# Antibody variants against a Rothia cysteine methyltransferase

The surface this antibody Fv covers on a cysteine methyltransferase from Rothia is mostly helical, with a few loop residues alongside. It mixes acidic and basic side chains with exposed hydrophobic ones. The sequence shown may be a single domain of the protein.

Target sequence: MDDVRVERVLRAVECIPDGSVATYGDIGNVTGESARVIGRVLALWGSTVPWWRVCNSKGEIPGHSAEALELWLADKLPIKAHGSLKLVECRVNVAALKDQVATVLDALESN

Starting Fv: VH: QVQLQESGPGLVKPSETLSLTCTVSGFTVSPFHWHWVRQAPGKGLEWLGVIKHNGRTYYNTPFTSRLTISVDTSKNQFSLKLSSVTAADTAVYYCAREMIGYLEHWGQGTLVTVSS VL: EIVLTQSPDFQSVTPKEKVTITCRASQSFSNLLHWYQQKPDQSPKLLIKHVSTLASGIPSRFSGSGSGTDFTLTINSLEAEDAATYYCQQEYLSPWTFGQGTKLEIK

Residues are numbered sequentially along each chain, without a standard antibody scheme. Binder residues are marked VH or VL, and unmarked residues belong to the target. All structures and effects on binding are computed, and none has been measured.

In the starting model, the VH loops lie against Asp3, Glu7, Arg11 and Glu14 of the N-terminal helix and reach Ala107, Leu108 and Asn111 at the C-terminus. VL covers Trp45 and Ser47 and also meets Asp3. Each variant is made from the best design so far, called the current lead, and compared with it.

1. Problem: What does VL Asn31Leu, in CDR-L1, do to binding? Solution: The variant is predicted to bind more tightly than the starting design. The asparagine has no consistent contact with the target, whereas leucine rests against Leu44. Pairing these aliphatic side chains probably shields exposed hydrophobic surface from water. The variant becomes the current lead.

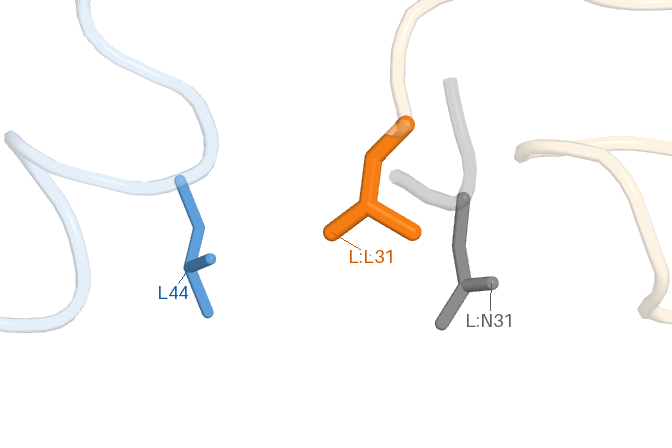
VL Asn31Leu beside target Leu44, with the old side chain gray, the new one orange and target residues blue, as in every close-up. Each close-up shows one of several predicted models, with close polar atoms joined by dashes; only those that persist from model to model count as bonds in the text.

2. Problem: How does VL Leu32Trp, at the next position in CDR-L1, fare? Solution: It is predicted to bind far more weakly, and the current lead stands. Leucine lies against Trp45, but with tryptophan in its place the complex cannot be modelled with confidence. The indole may be too large for the space, although there are no reliable new contacts to confirm this.

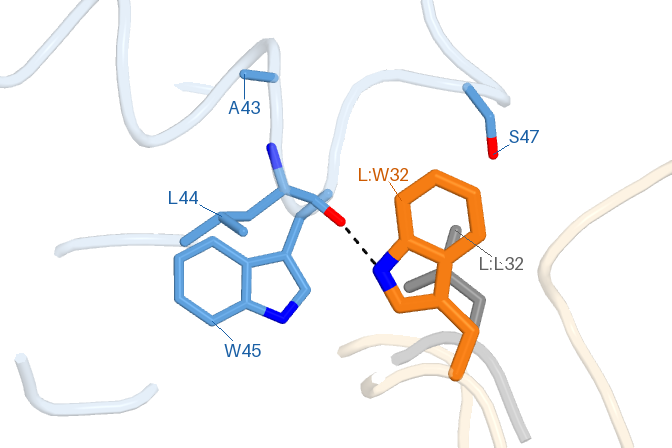
VL Leu32Trp with target Ala43, Leu44, Trp45 and Ser47.

3. Problem: What follows from VL Leu31Gln in CDR-L1? Solution: Predicted binding is weaker, so leucine stays. Glutamine gives up the packing against Leu44 and only grazes Trp45. Both amides tried here, asparagine and glutamine, rank below leucine, which suggests that this site rewards a nonpolar side chain.

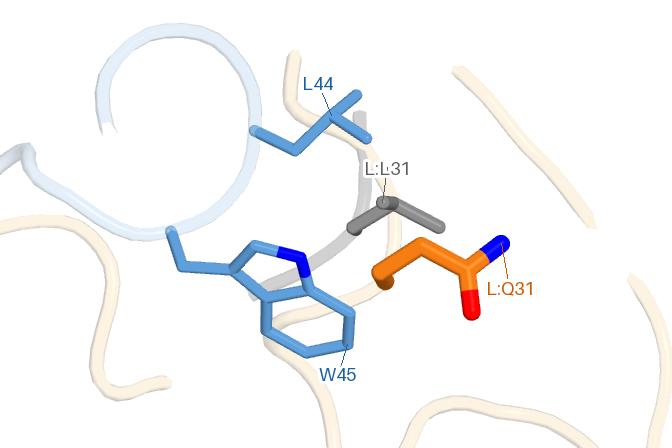
VL Leu31Gln with target Leu44 and Trp45.

4. Problem: What is the effect of VH Phe32Lys in CDR-H1? Solution: This variant is predicted to bind far more tightly and becomes the current lead. Phenylalanine sits against Leu108 and Asn111. Lysine keeps the Leu108 contact and adds a salt bridge to Glu7, a combination suited to its long hydrocarbon stem and charged tip. Nearby, VH Phe27 gains packing with Leu108, VH Thr28 with Asn111 and VH Met99 with Glu7, while VH His33 loses its hydrogen bond to Glu14. The new charge pair probably drives the gain, helped by the closer fit around it.

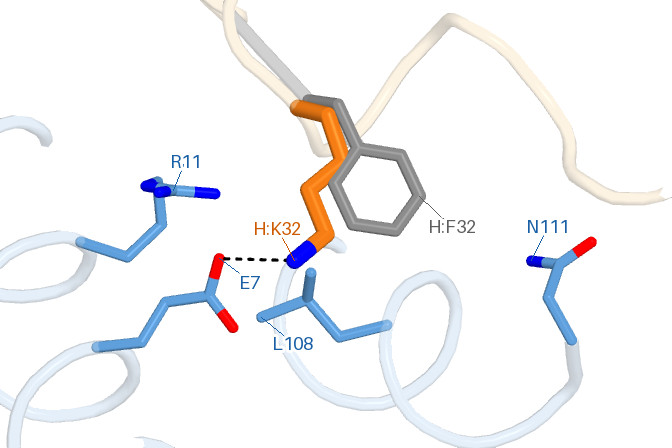
VH Phe32Lys with target Glu7, Arg11, Leu108 and Asn111.

5. Problem: How does binding respond to VH Tyr102Ile in CDR-H3? Solution: The Fv is predicted to bind far more weakly, and the mutation is dropped. Tyrosine makes a hydrogen bond to Asp3, which an isoleucine side chain cannot supply. That loss is a plausible cause, but the variant's placement on the target is too uncertain to inspect.

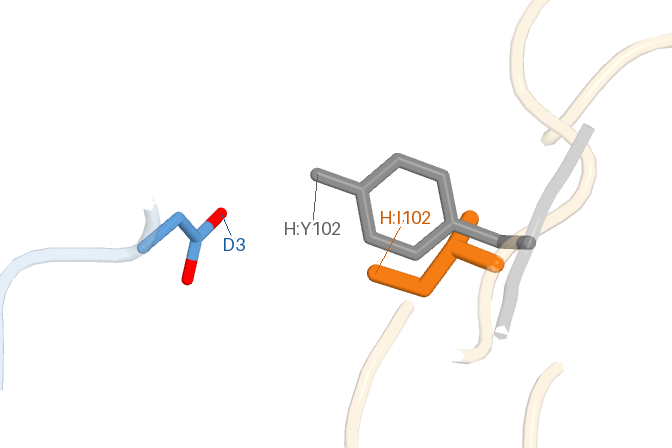
VH Tyr102Ile with target Asp3.

6. Problem: What happens with VH Ile100Leu, also in CDR-H3? Solution: Far weaker binding is predicted, so isoleucine is kept. It nestles against Asp3, Val6, Glu7 and Leu10 along one face of the N-terminal helix, while the leucine variant yields no dependable structure. These isomers differ in where they branch, so the fit seems to depend on shape as well as hydrophobicity.

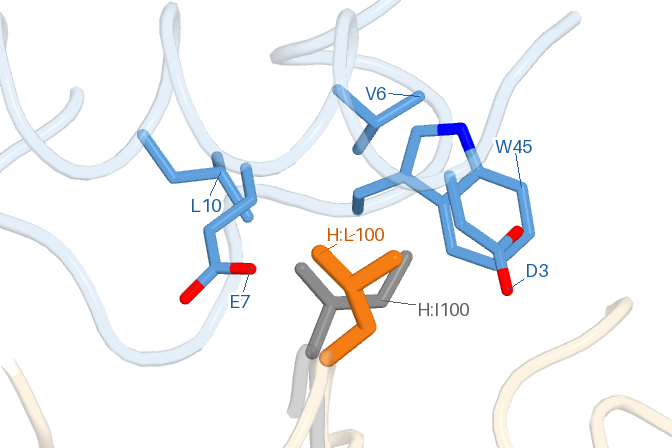
VH Ile100Leu with target Asp3, Val6, Glu7, Leu10 and Trp45.

7. Problem: Where does the CDR-H3 mutation VH Met99Tyr rank? Solution: It is predicted to bind much more weakly than the current lead and is set aside. Methionine lies across Asp3, Val4 and Glu7. Its flexible chain may follow the helix surface in a way that a rigid ring cannot, though the tyrosine variant has no trustworthy binding geometry to compare.

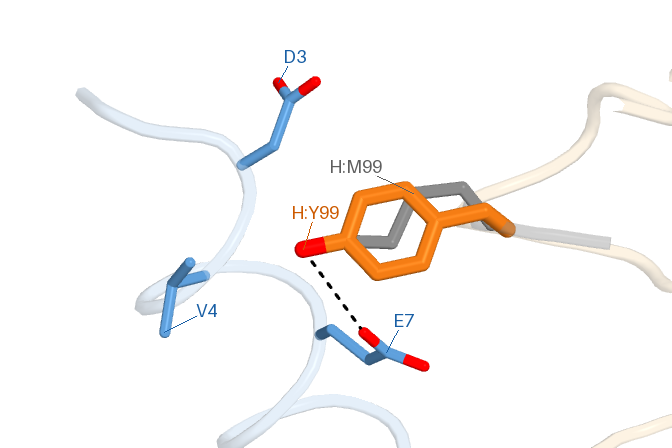
VH Met99Tyr with target Asp3, Val4 and Glu7.

8. Problem: What does VH Tyr102Arg do in CDR-H3? Solution: The prediction is far weaker binding, and tyrosine remains. Arginine could in principle replace the hydrogen bond to Asp3 with a salt bridge, but no well-defined complex emerges. Together with the isoleucine result, this suggests that the site favors tyrosine's ring and hydroxyl, and that opposite charge alone is not enough.

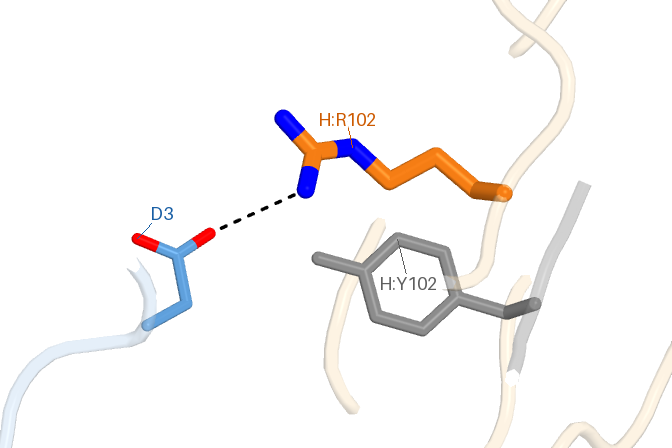
VH Tyr102Arg with target Asp3.

9. Problem: How does VL Glu91Leu, in CDR-L3, compare with the current lead? Solution: It is predicted to bind more weakly and is not carried forward. Glutamate only brushes Ser47 and Thr48, whereas leucine packs against Thr48. VH His53 gains a hydrogen bond to Glu14 and VH Ile100 gains contact with Trp45, while VL His50 loses its hydrogen bond to Trp45. These contacts do not clearly explain the decline. A bulky nonpolar group may be ill suited to this polar loop.

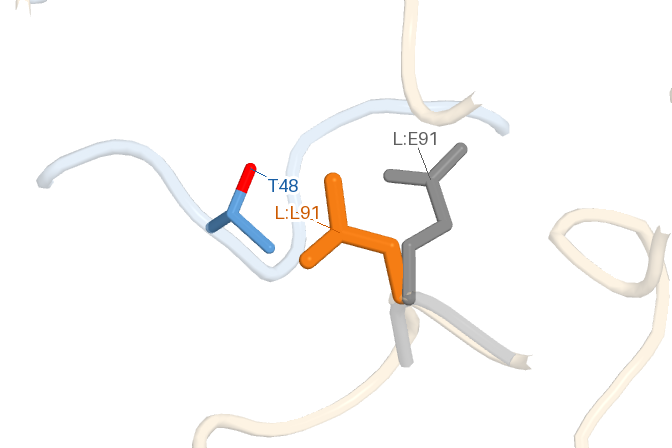
VL Glu91Leu with target Thr48.

10. Problem: What comes of VH Phe27Ile in CDR-H1? Solution: The variant is predicted to bind far more weakly, leaving the current lead in place. Phenylalanine covers Leu108 and Asn111, and with isoleucine the binding arrangement becomes uncertain. The smaller, branched side chain may fail to reach the target's C-terminal end, or may support the CDR loop less well.

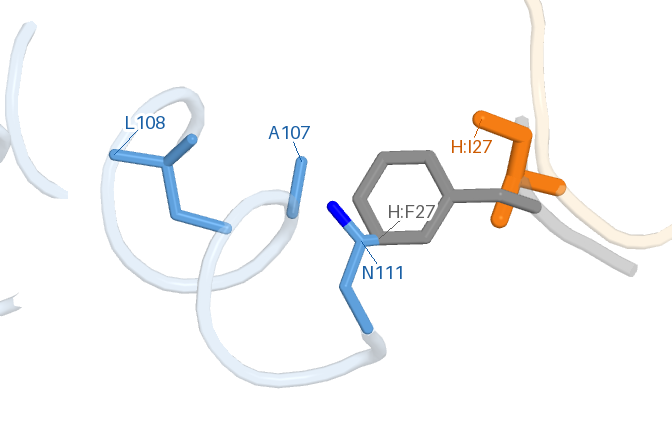
VH Phe27Ile with target Ala107, Leu108 and Asn111.

11. Problem: How does VL Leu32Phe, in CDR-L1, affect binding? Solution: Weaker binding is predicted, and leucine is retained. Phenylalanine keeps the Trp45 contact and extends to Leu44 and Ser47. However, the backbone hydrogen bond from VL Tyr92 to Ser47 disappears, as does hydrogen bonding between VH Thr28 and Asn111. The ring may nudge the Fv out of position, which would also fit the larger penalty for tryptophan.

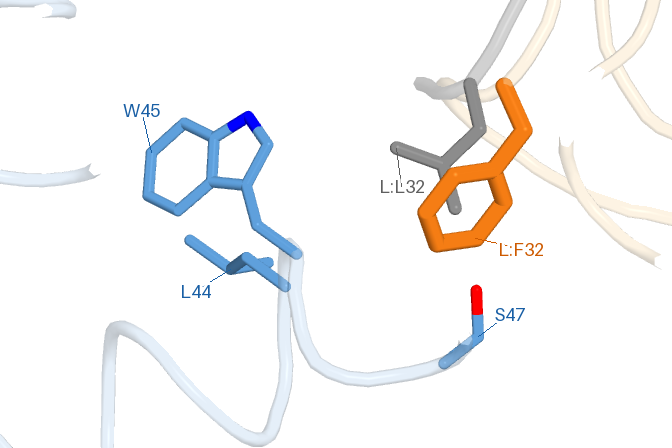
VL Leu32Phe with target Leu44, Trp45 and Ser47.

12. Problem: What is the result of VL His50Tyr in CDR-L2? Solution: This Fv is predicted to bind far more weakly, so histidine stays. Histidine both packs against Trp45 and hydrogen-bonds to it, while tyrosine keeps only the packing. Farther away, VH Thr28 loses packing with Asn111, VH Met99 loses packing with Asp3, and VH Pro31 loses its backbone hydrogen bond to Arg11. Such scattered losses suggest that the larger ring disturbs how the whole Fv sits.

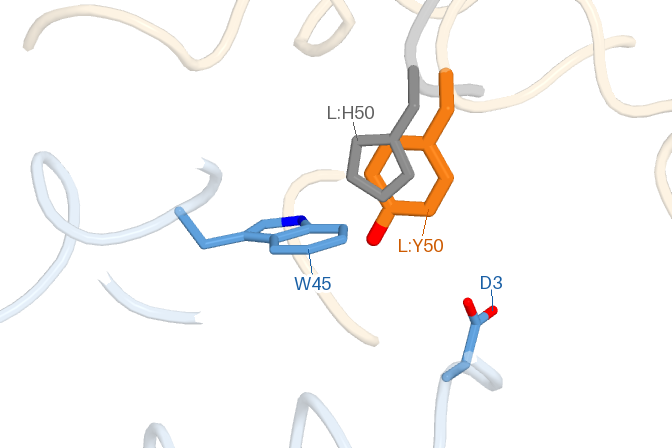
VL His50Tyr with target Asp3 and Trp45.

13. Problem: How does VL Glu91Ser, in CDR-L3, fare? Solution: It is predicted to bind more tightly and becomes the current lead. Serine, like glutamate, makes only glancing contact with Ser47 and Thr48, and VL His50 loses its hydrogen bond to Trp45, so the contacts do not account for the gain. Leucine also removes the charge yet ranks below glutamate, so serine's advantage may lie in being small and polar as well as neutral.

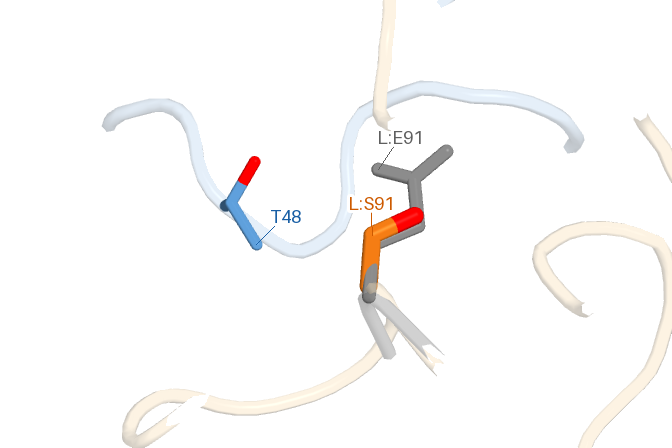
VL Glu91Ser with target Thr48.

14. Problem: What does VL Leu32Lys do in CDR-L1? Solution: The variant is predicted to bind more weakly and is not kept. Lysine preserves the packing against Trp45 and adds a hydrogen bond to that residue's backbone, but VL His50 no longer packs against Trp45. The new bond may not repay that loss and the cost of partly burying a charge. Leucine outranks tryptophan, phenylalanine and lysine here, which points to a need for a nonpolar side chain of moderate size.

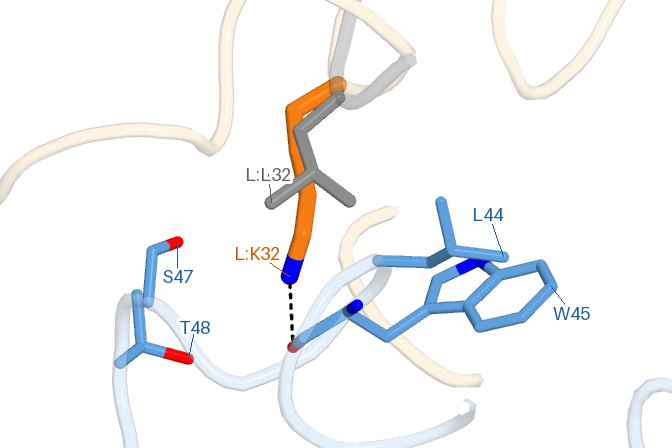
VL Leu32Lys with target Leu44, Trp45, Ser47 and Thr48.

15. Problem: What is the effect of VL His50Leu in CDR-L2? Solution: It is predicted to bind about as tightly as the current lead, which stays in place. Leucine rests on Trp45 as histidine does. VH Ile100 gains packing and a backbone hydrogen bond with Trp45, and VH His53 gains a hydrogen bond to Glu14, without a clear net benefit. Histidine's hydrogen bond to Trp45 is already absent in the current lead, so there may be little to lose by replacing it with leucine.

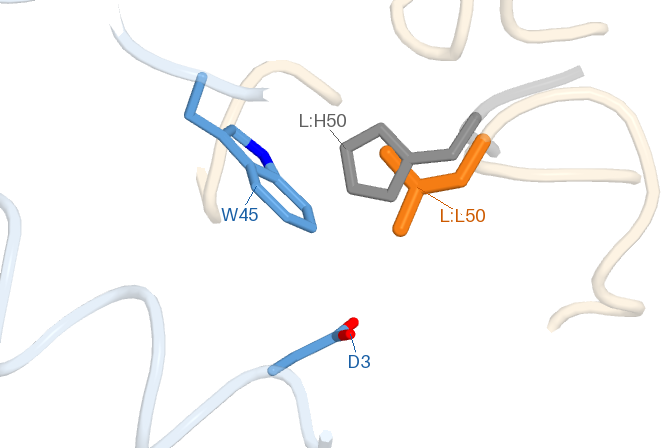
VL His50Leu with target Asp3 and Trp45.

16. Problem: How does VL His50Val compare at the same position? Solution: Predicted binding is essentially unchanged, and histidine is retained. The shorter valine scarcely reaches Trp45, and VL Leu31 loses its packing against that residue, while VH Ile100 gains contact with it. These changes may offset each other. The position appears to tolerate modest aliphatic side chains much better than tyrosine, although tyrosine is assessed with glutamate still at VL position 91.

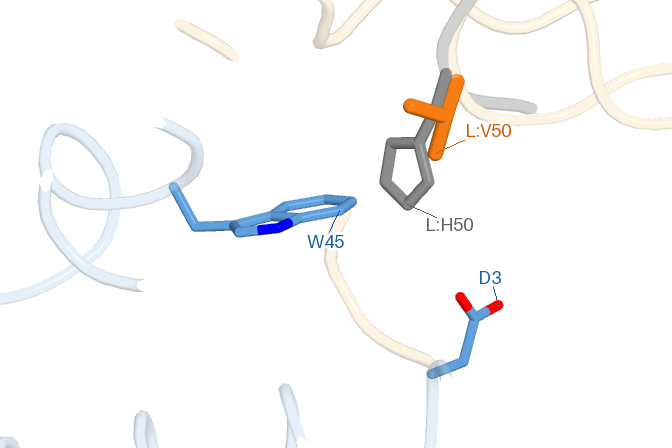
VL His50Val with target Asp3 and Trp45.

The best design overall is variant 13, which combines VH Phe32Lys with VL Asn31Leu/Glu91Ser. It is predicted to bind far more tightly than the starting Fv, and its interface is modelled with confidence.

Final Fv: VH: QVQLQESGPGLVKPSETLSLTCTVSGFTVSPKHWHWVRQAPGKGLEWLGVIKHNGRTYYNTPFTSRLTISVDTSKNQFSLKLSSVTAADTAVYYCAREMIGYLEHWGQGTLVTVSS VL: EIVLTQSPDFQSVTPKEKVTITCRASQSFSLLLHWYQQKPDQSPKLLIKHVSTLASGIPSRFSGSGSGTDFTLTINSLEAEDAATYYCQQSYLSPWTFGQGTKLEIK

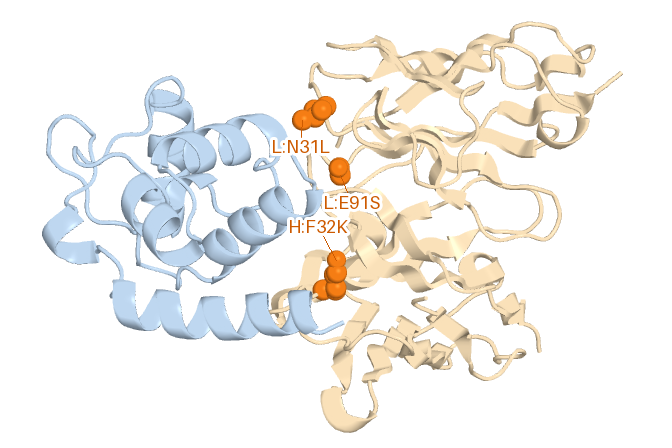
The whole final complex, with the target pale blue, the binder pale orange and the side chains from VH Phe32Lys and VL Asn31Leu/Glu91Ser as orange spheres.

## What this target wants from a binder

Along the N-terminal helix and the loop after it, the predictions favor well-placed partners for the acidic residues. VH Lys32 pairs with Glu7 and gives the largest predicted gain. VL Lys49 meets Asp3, VH Lys52 meets Glu14 and VH Arg56 meets Asp18, though no variant tests those pairs. The same helix calls for particular shapes in CDR-H3: flexible VH Met99, beta-branched VH Ile100, and VH Tyr102 with its hydrogen bond to Asp3. At the target's C-terminal end, aromatic VH Phe27 is favored over Leu108 and Asn111.

At Leu44 and Trp45, the predictions favor medium-sized aliphatic side chains, as in VL Leu31 and VL Leu32. Beside Ser47 and Thr48, small, polar VL Ser91 ranks above glutamate and leucine. VL position 50 is more permissive, with histidine, leucine and valine about equal.

The predictions argue against amides at VL 31, aromatic rings or lysine at VL 32, tyrosine at VL 50, and assuming that a similar side chain will fit in CDR-H3. They favor preserving the fit of the whole interface, since an added local contact can come with losses elsewhere.